# Minibinder edits against a Rhizobium dimethylsulfoniopropionate lyase family protein

The target is a dimethylsulfoniopropionate lyase family protein from an unclassified Rhizobium.

Target sequence: MPKRIAGKVFEKLIRPGRFALAESSSALSAQMSETFDSALGSLSHSTGILGDLRQNFHALTRNFEWTRSPSGPFASCNFDSGHAHAVLVGPGGIEERSDVRIGMLLMAPFTRFPDHIQYQARSFLALSPMEFSATQEGWKRVSIGELSYCGAGELVALRSVSKPLLCLWCNMERR

Starting binder: SASKLNISSLILNIAILLFKVFKNNGGGGSDDKKKKKLKKELKEAIKDRKEAFSDDEEFEEFVEKILERIR

The predicted pose of the binder on its target:
């Protein structure tokens, strides 16, 4: 399942969307900016594609439109101030299109994203160590470069431990 | 122009990462035909984004880098 979503999203990326380049109107707080730098630091020893992505994130720092999600069940007490996400591809993304969504999630250390129902099936690609829970089977440790999967209608949660969490998420967009 | 290059590079690097994860999680199968098809599709994605590059040298350098990563 994780590789099917990744493969489908890859196939859509063949055709470019429209670039919506603009200076961001919603910057990270100072604490979350340091969190982002720390998360990218986890990629500092990476070569190849992960190193290239680290450079891309640095070059586009002022172009990400950072937003936040409402809190919810079992969120850590620091969730509201300790998370941010940005859409990279899709509606509201840096590359505008209607067929896929790709975004990133950033969380401070020791932060739990609330339990939530994932409407669309979604794959999560770790760019930092993280823990992932879907289908109520407990927490699974996920390493940099690994995929996790949540099916449509499934309950999902994510959390960081001692290091910041950074991941990419992707799904097929509804028509 | 530099900003368009940065965006295109980000999106293509995400595509490469998704391709690699797709290939690796598919196991060690000997489906050379499927692998060849995916490489062809990645090359087309690079070509479709050529206008983000300021000249042919920038484009060819990026293509060379990508091909090295998907060997």
């Amino acid at each position: 399942m994780p590789k099917r979503i990744a493969g489908k999203v890859f196939e859509k990326l063949i055709r470019p969307g429209r670039f919506a380049l603009a200076e961001s109107s919603s910057a990270l707080s100072a604490q979350m900016s340091e969190t982002f730098d720390s998360a990218l630091g986890s990629l500092s020893h990476s070569t190849g594609i992960l190193g290239d992505l680290r450079q891309n994130f640095h070059a586009l720092t002022r172009n990400f439109e950072w937003t936040r999600s409402p809190s919810g069940p079992f969120a850590s007490c620091n969730f509201d101030s300790g998370h941010a996400h940005a859409v990279l591809v899709g509606p509201g993304g840096i590359e505008e299109r209607s067929d896929v969504r790709i975004g990133m999630l950033l969380m401070a250390p020791f932060t739990r994203f609330p339990d939530h129902i994932q409407y669309q099936a979604r794959s999560f690609l770790a760019l930092s160590p993280m823990e992932f829970s879907a289908t109520q089977e407990g927490w699974k440790r996920v390493s940099i470069g690994e995929l996790s999967y949540c099916g449509a209608g499934e309950l999902v949660a994510l959390r960081s431990v001692s290091k910041p969490l950074l991941c990419l998420w992707c799904n097929m967009e509804r028509r | 122009s530099a900003s368009k290059l940065n965006i295109s590079s980000l999106i293509l690097n995400i595509a490469i990462l998704l391709f690699k994860v797709f290939k690796n999680n598919g196991g060690g199968g000997s489906d050379d035909k499927k692998k060849k098809k995916l490489k062809k599709e990645l090359k087309e994605a690079i070509k479709d984004r050529k206008e983000a590059f300021s000249d042919d040298e920038e484009f060819e350098e990026f293509v060379e880098k990508i091909l090295e990563r998907i060997r």

All structures and outcomes here are computed predictions, and none has been tested at the bench.

## Around the target's Phe10 and Ile14

The first mutant, F19L+E41R+E44A, leaves predicted affinity about where it was. Binder Leu19 rests on target Phe10, as the phenylalanine did. On binder helix 2, Arg41 keeps the contact with target Ile14 and adds a salt bridge to target Glu11, while position 44 makes no steady contact either way. The new charge pair brings no net gain in this combination, so the starting design remains the reference.

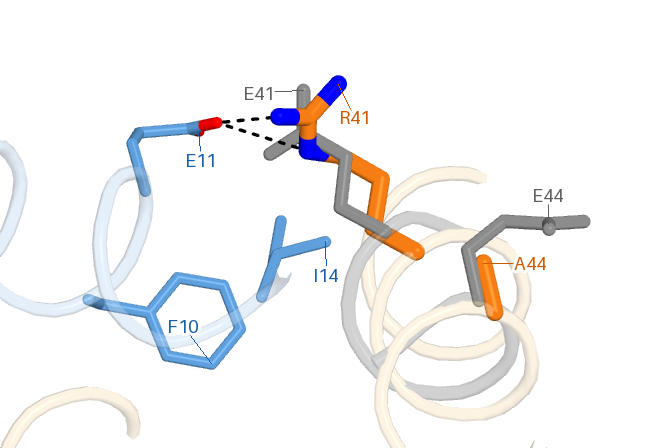
E41R and E44A near target Phe10, Glu11 and Ile14, with old side chains in gray, new ones in orange and target residues in blue. Each close-up shows one of several predicted models, with close polar atoms joined by dashes; the discussion ignores those that don't recur across predictions.

With N13S+A45M+D48N, predicted affinity rises sharply. Binder Ala45 reached only target Ile14, whereas the long, flexible Met45 covers Phe10, Leu13 and Ile14. Binder Asn48 stays against target Pro16 and donates a hydrogen bond to the backbone of Ile14, something a charged aspartate cannot do. On helix 1, the smaller Ser13 loosens its hold on target Ile49 and Leu53 and loses the hydrogen bond to Asn56, which binder Asn6 picks up.

Better coverage of the hydrophobic patch and the backbone hydrogen bond are plausible causes, though no edit is tested alone. All three are carried forward in the new reference.

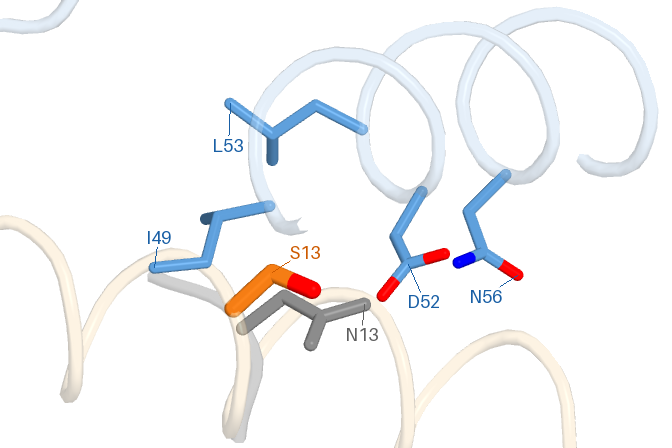
N13S beside target Ile49, Asp52, Leu53 and Asn56.

A15S+L38A is predicted to destabilize the complex severely. Binder Ser15 still meets target Phe10, but puts a hydroxyl beside a nonpolar ring. Shortening binder Leu38 to alanine nearly removes its own contact with that ring. Either edit could leave Phe10 less well buried, and the reference keeps neither.

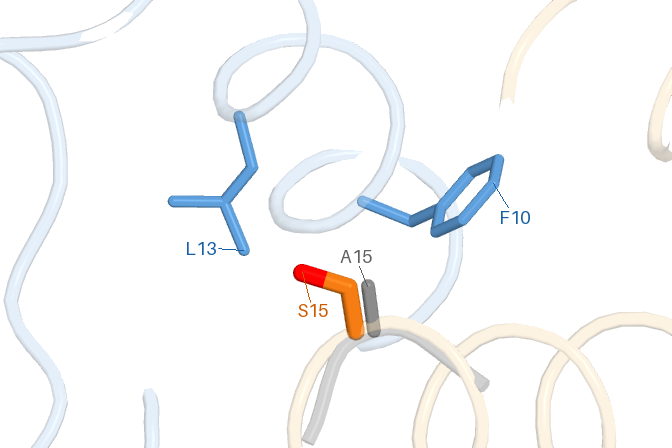
A15S with target Phe10 and Leu13.

## The hydrophobic face of helix 1

Predicted affinity falls steeply for L10E+L18T. Binder Leu10 sat among target Leu53, Asn56, Phe57, Leu60 and Phe64. Glu10 hydrogen-bonds to Asn56 and touches Ala59 and Leu60, but leaves both aromatic rings. Binder position 18 trades target Ala6 and Val9 for Leu168, and the whole binder shifts. Burying a carboxylate is costly, so Glu10 is a natural suspect, although Thr18 also removes hydrophobic bulk.

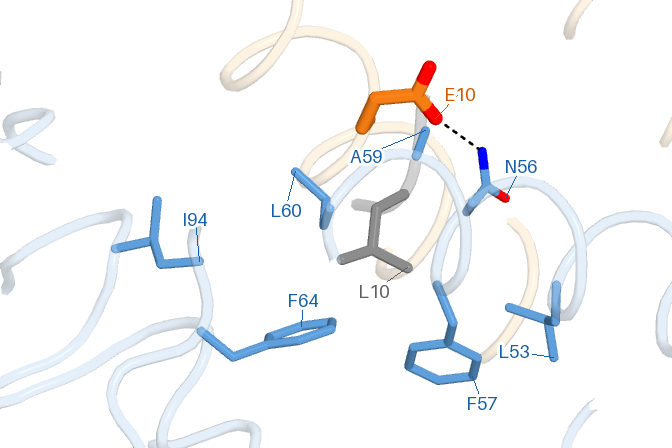
L10E among target Leu53, Asn56, Phe57, Leu60 and Phe64.

The next mutant, A15G+E51A, is also predicted to destabilize the complex, though less drastically. Without its methyl group, binder position 15 only grazes target Phe10 and Leu13. Ala51 gives up the contact Glu51 made with target Phe19, and binder Arg49 and Ala52 lose that ring too. Thinner packing at either site could be responsible.

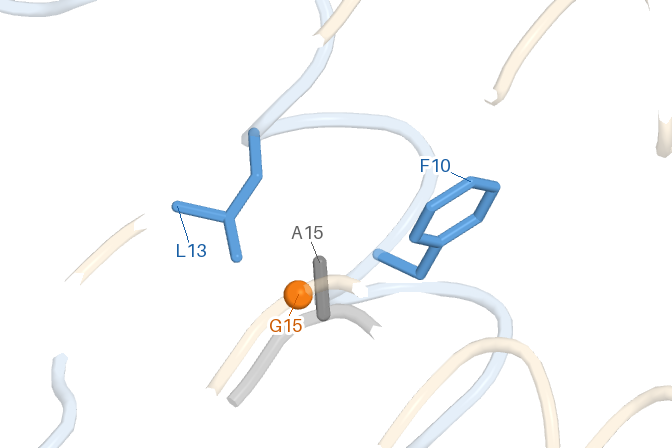
A15G next to target Phe10 and Leu13.

For I7M+L10F+A15K, the prediction is a large drop in affinity. Binder Phe10 keeps the leucine's partners and adds target Leu88, while Lys15 forms a salt bridge with target Glu95 and a hydrogen bond to the Leu13 backbone. Binder Met7, however, holds only Leu21 and Ile94 of the target, letting go of Phe19 and Leu60. The added contacts may come at the price of crowding, or of partly burying the lysine's charge.

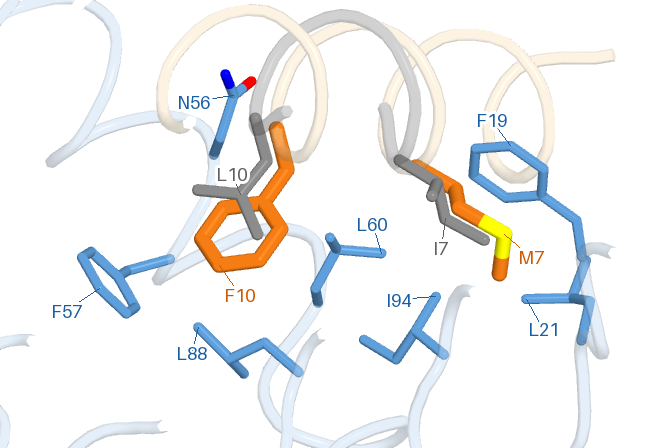
L10F and I7M with target Phe19, Leu21, Phe57, Leu60, Leu88 and Ile94.

L18E+F22N lowers predicted affinity. Toward the end of helix 1, binder Glu18 retains target Ala6 but loses Val9. Asn22 abandons the phenylalanine's packing on target Lys3 and Gly7 for a hydrogen bond to Tyr149. That bond apparently cannot make up for turning two hydrophobic side chains polar.

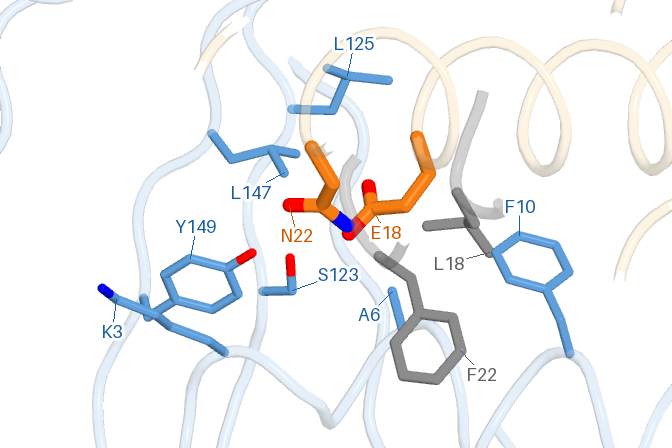
L18E and F22N near target Lys3, Ala6, Phe10 and Tyr149.

I7V+M45F+R69K is predicted to destabilize the complex, despite looking conservative. The shorter binder Val7 no longer reaches target Leu60, and the rigid Phe45 keeps target Leu13 and Ile14 but misses Phe10. On helix 3, Lys69 preserves the arginine's salt bridge to target Asp52, while binder Lys65 loses its own. Several small losses may add up, and the reference stays as it is.

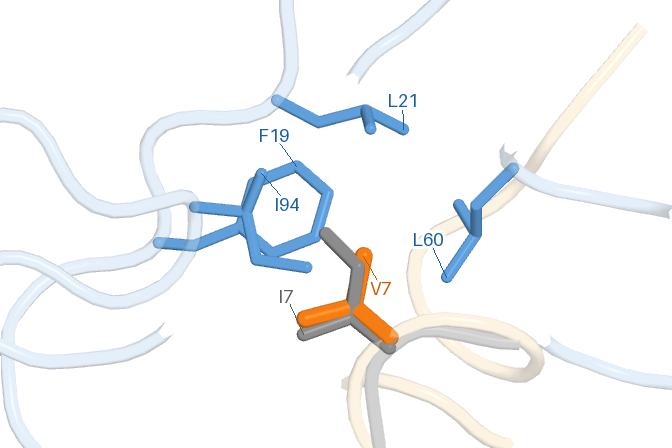
I7V with target Phe19, Leu21, Leu60 and Ile94.

## The ends of helix 1 and the edge of helix 2

S3L+F22L is predicted to stabilize the complex. At the start of helix 1, binder Ser3 hardly reached the target, whereas Leu3 lies against its Leu21. At the other end, Leu22 keeps target Lys3 and Gly7 and adds Ala6 and Phe10, suggesting that it fits this helix surface more closely than a flat ring does.

Elsewhere, the hydrogen bond to target Asn56 passes from binder Asn6 to Ser13, and binder Ile7 loses target Leu21 and Leu60. This mutant becomes the reference, with both edits sharing the credit.

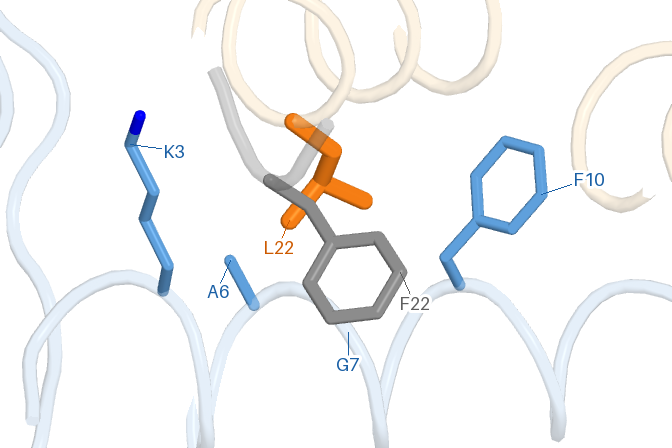
F22L against target Lys3, Ala6, Gly7 and Phe10.

Predicted affinity is essentially unchanged by K4F+A15G, and neither edit is kept. Binder Phe4 touches target Phe19, where the lysine touched both Phe19 and Leu21. Position 15 now only brushes target Phe10 and Leu13, whether alanine or glycine. Glycine is therefore not always costly here: the earlier A15G+E51A loss may reflect E51A, or a background in which the methyl group mattered more.

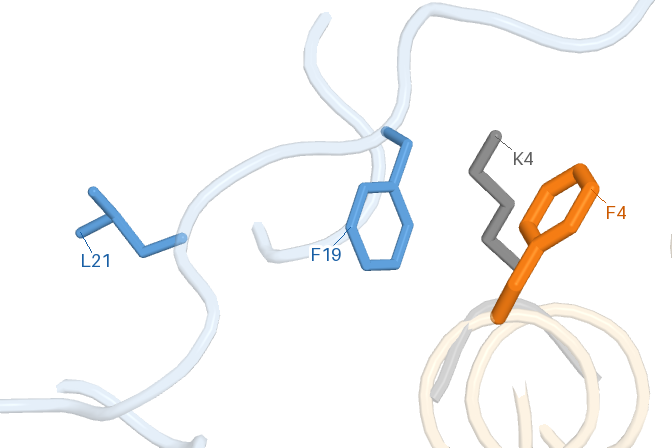
K4F beside target Phe19 and Leu21.

L3Y+M45Y brings a steep fall in predicted affinity. Binder Tyr3 keeps target Leu21 and adds Asn63, but Tyr45 holds only Leu13, giving up the methionine's contacts with target Phe10 and Ile14. Both aromatic replacements at position 45 cover less of this patch and appear in poorer mutants, which hints that methionine's flexibility matters.

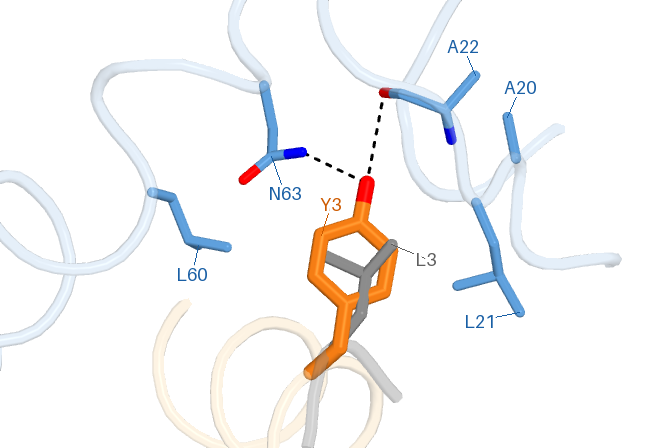
L3Y near target Leu21, Leu60 and Asn63.

K4R+E41Q+N48D is predicted to destabilize the complex strongly. Binder Arg4 has the same partners as the lysine. Gln41 removes a negative charge near target Glu11 and touches Phe10 as well as Ile14, which looks harmless. Binder Asp48 stays on target Pro16 but loses the hydrogen bond to the Ile14 backbone. That is the likeliest cause, particularly since Asn48 arrived with the earlier large gain.

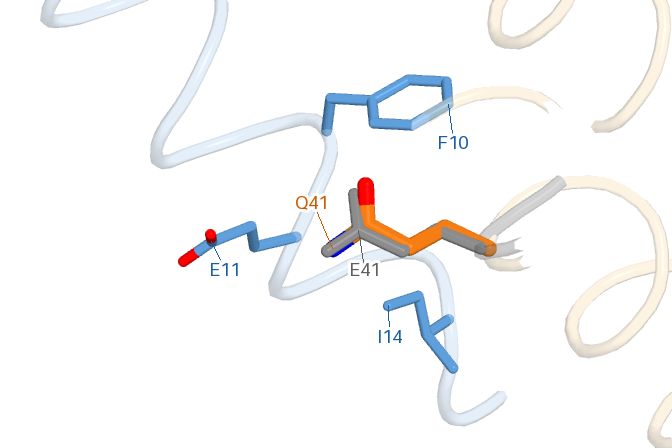
E41Q with target Phe10, Glu11 and Ile14.

With S8R+E44P, predicted affinity again falls a long way. Binder Arg8 settles on target Phe19, which the serine scarcely reached, while binder Lys4 loses both that ring and Leu21. Pro44 largely gives up the glutamate's contact with target Ile14. Alanine was tolerated at 44 in the starting design, so proline's disruption of helix 2 seems a better explanation than the missing glutamate, though Arg8 may contribute.

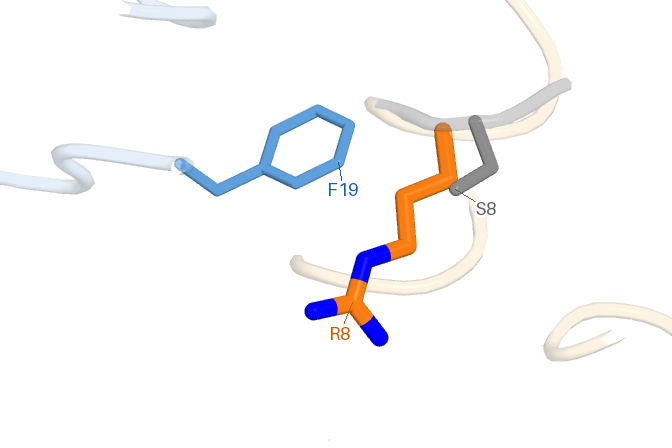
S8R next to target Phe19.

L22F+N25E is predicted to destabilize the complex markedly. Back as phenylalanine, binder position 22 touches target Arg4 and Gly7 but loses Lys3, Ala6 and Phe10. In the following loop, Asn25 only skimmed target Lys3, and Glu25 lies against Arg4 without forming a salt bridge. The result supports leucine at 22, although the loop edit prevents a clean comparison.

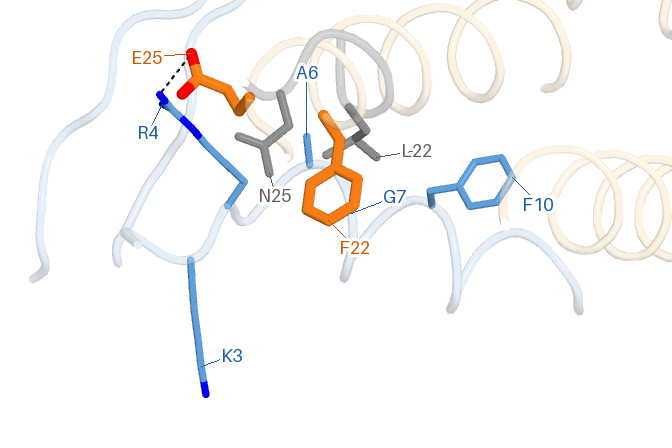
L22F and N25E by target Lys3, Arg4, Ala6, Gly7 and Phe10.

L3I+E41Q makes no appreciable difference to predicted affinity, so the reference stands. Binder Ile3 meets target Leu21 just as leucine does, and Gln41 again touches target Phe10 and Ile14. Since glutamine is tolerated here, the loss with K4R+E41Q+N48D more probably comes from N48D or K4R.

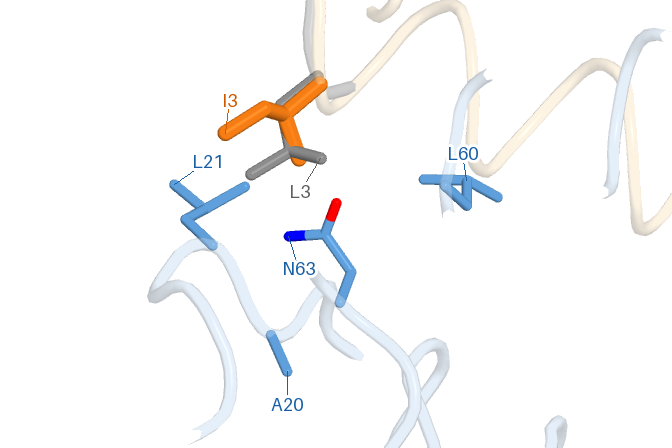
L3I near target Ala20, Leu21, Leu60 and Asn63.

## What this target wants from a binder

The best design carries S3L+N13S+F22L+A45M+D48N. Its modelled interface is confident, and its predicted affinity is far above that of the starting binder.

Final binder: SALKLNISSLILSIAILLFKVLKNNGGGGSDDKKKKKLKKELKEMIKNRKEAFSDDEEFEEFVEKILERIR

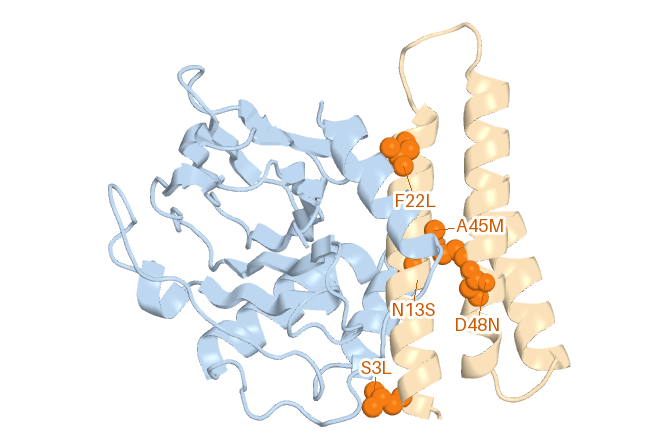
The whole final complex, with the target in pale blue, the binder in pale orange and side chains that differ from the start as orange spheres.

The predictions favor a largely aliphatic face on binder helix 1: leucine or isoleucine at 3 against target Leu21, Ile7 against Phe19 and Ile94, and Leu10 among Phe57, Leu60 and Phe64. Farther along, binder Leu18 and Leu22 join Leu38 and the flexible Met45 of helix 2 around target Phe10. A small residue at binder position 15 appears to suit this region.

Among polar contacts, the predictions favor a hydrogen-bond donor at binder position 48, where asparagine reaches the backbone of target Ile14. The best design also pairs binder Ser9 and Ser13 with target Asn56, Arg49 with Glu95, and Arg69 with Asp52. Binder position 41 is permissive, and improving its charge match with target Glu11 shows no predicted benefit.

The predictions argue against charged or polar groups at binder positions 10 and 18, aromatic rings at 22 and 45, aspartate at 48 and proline within helix 2. Every edit was tested alongside others, so these preferences are inferences.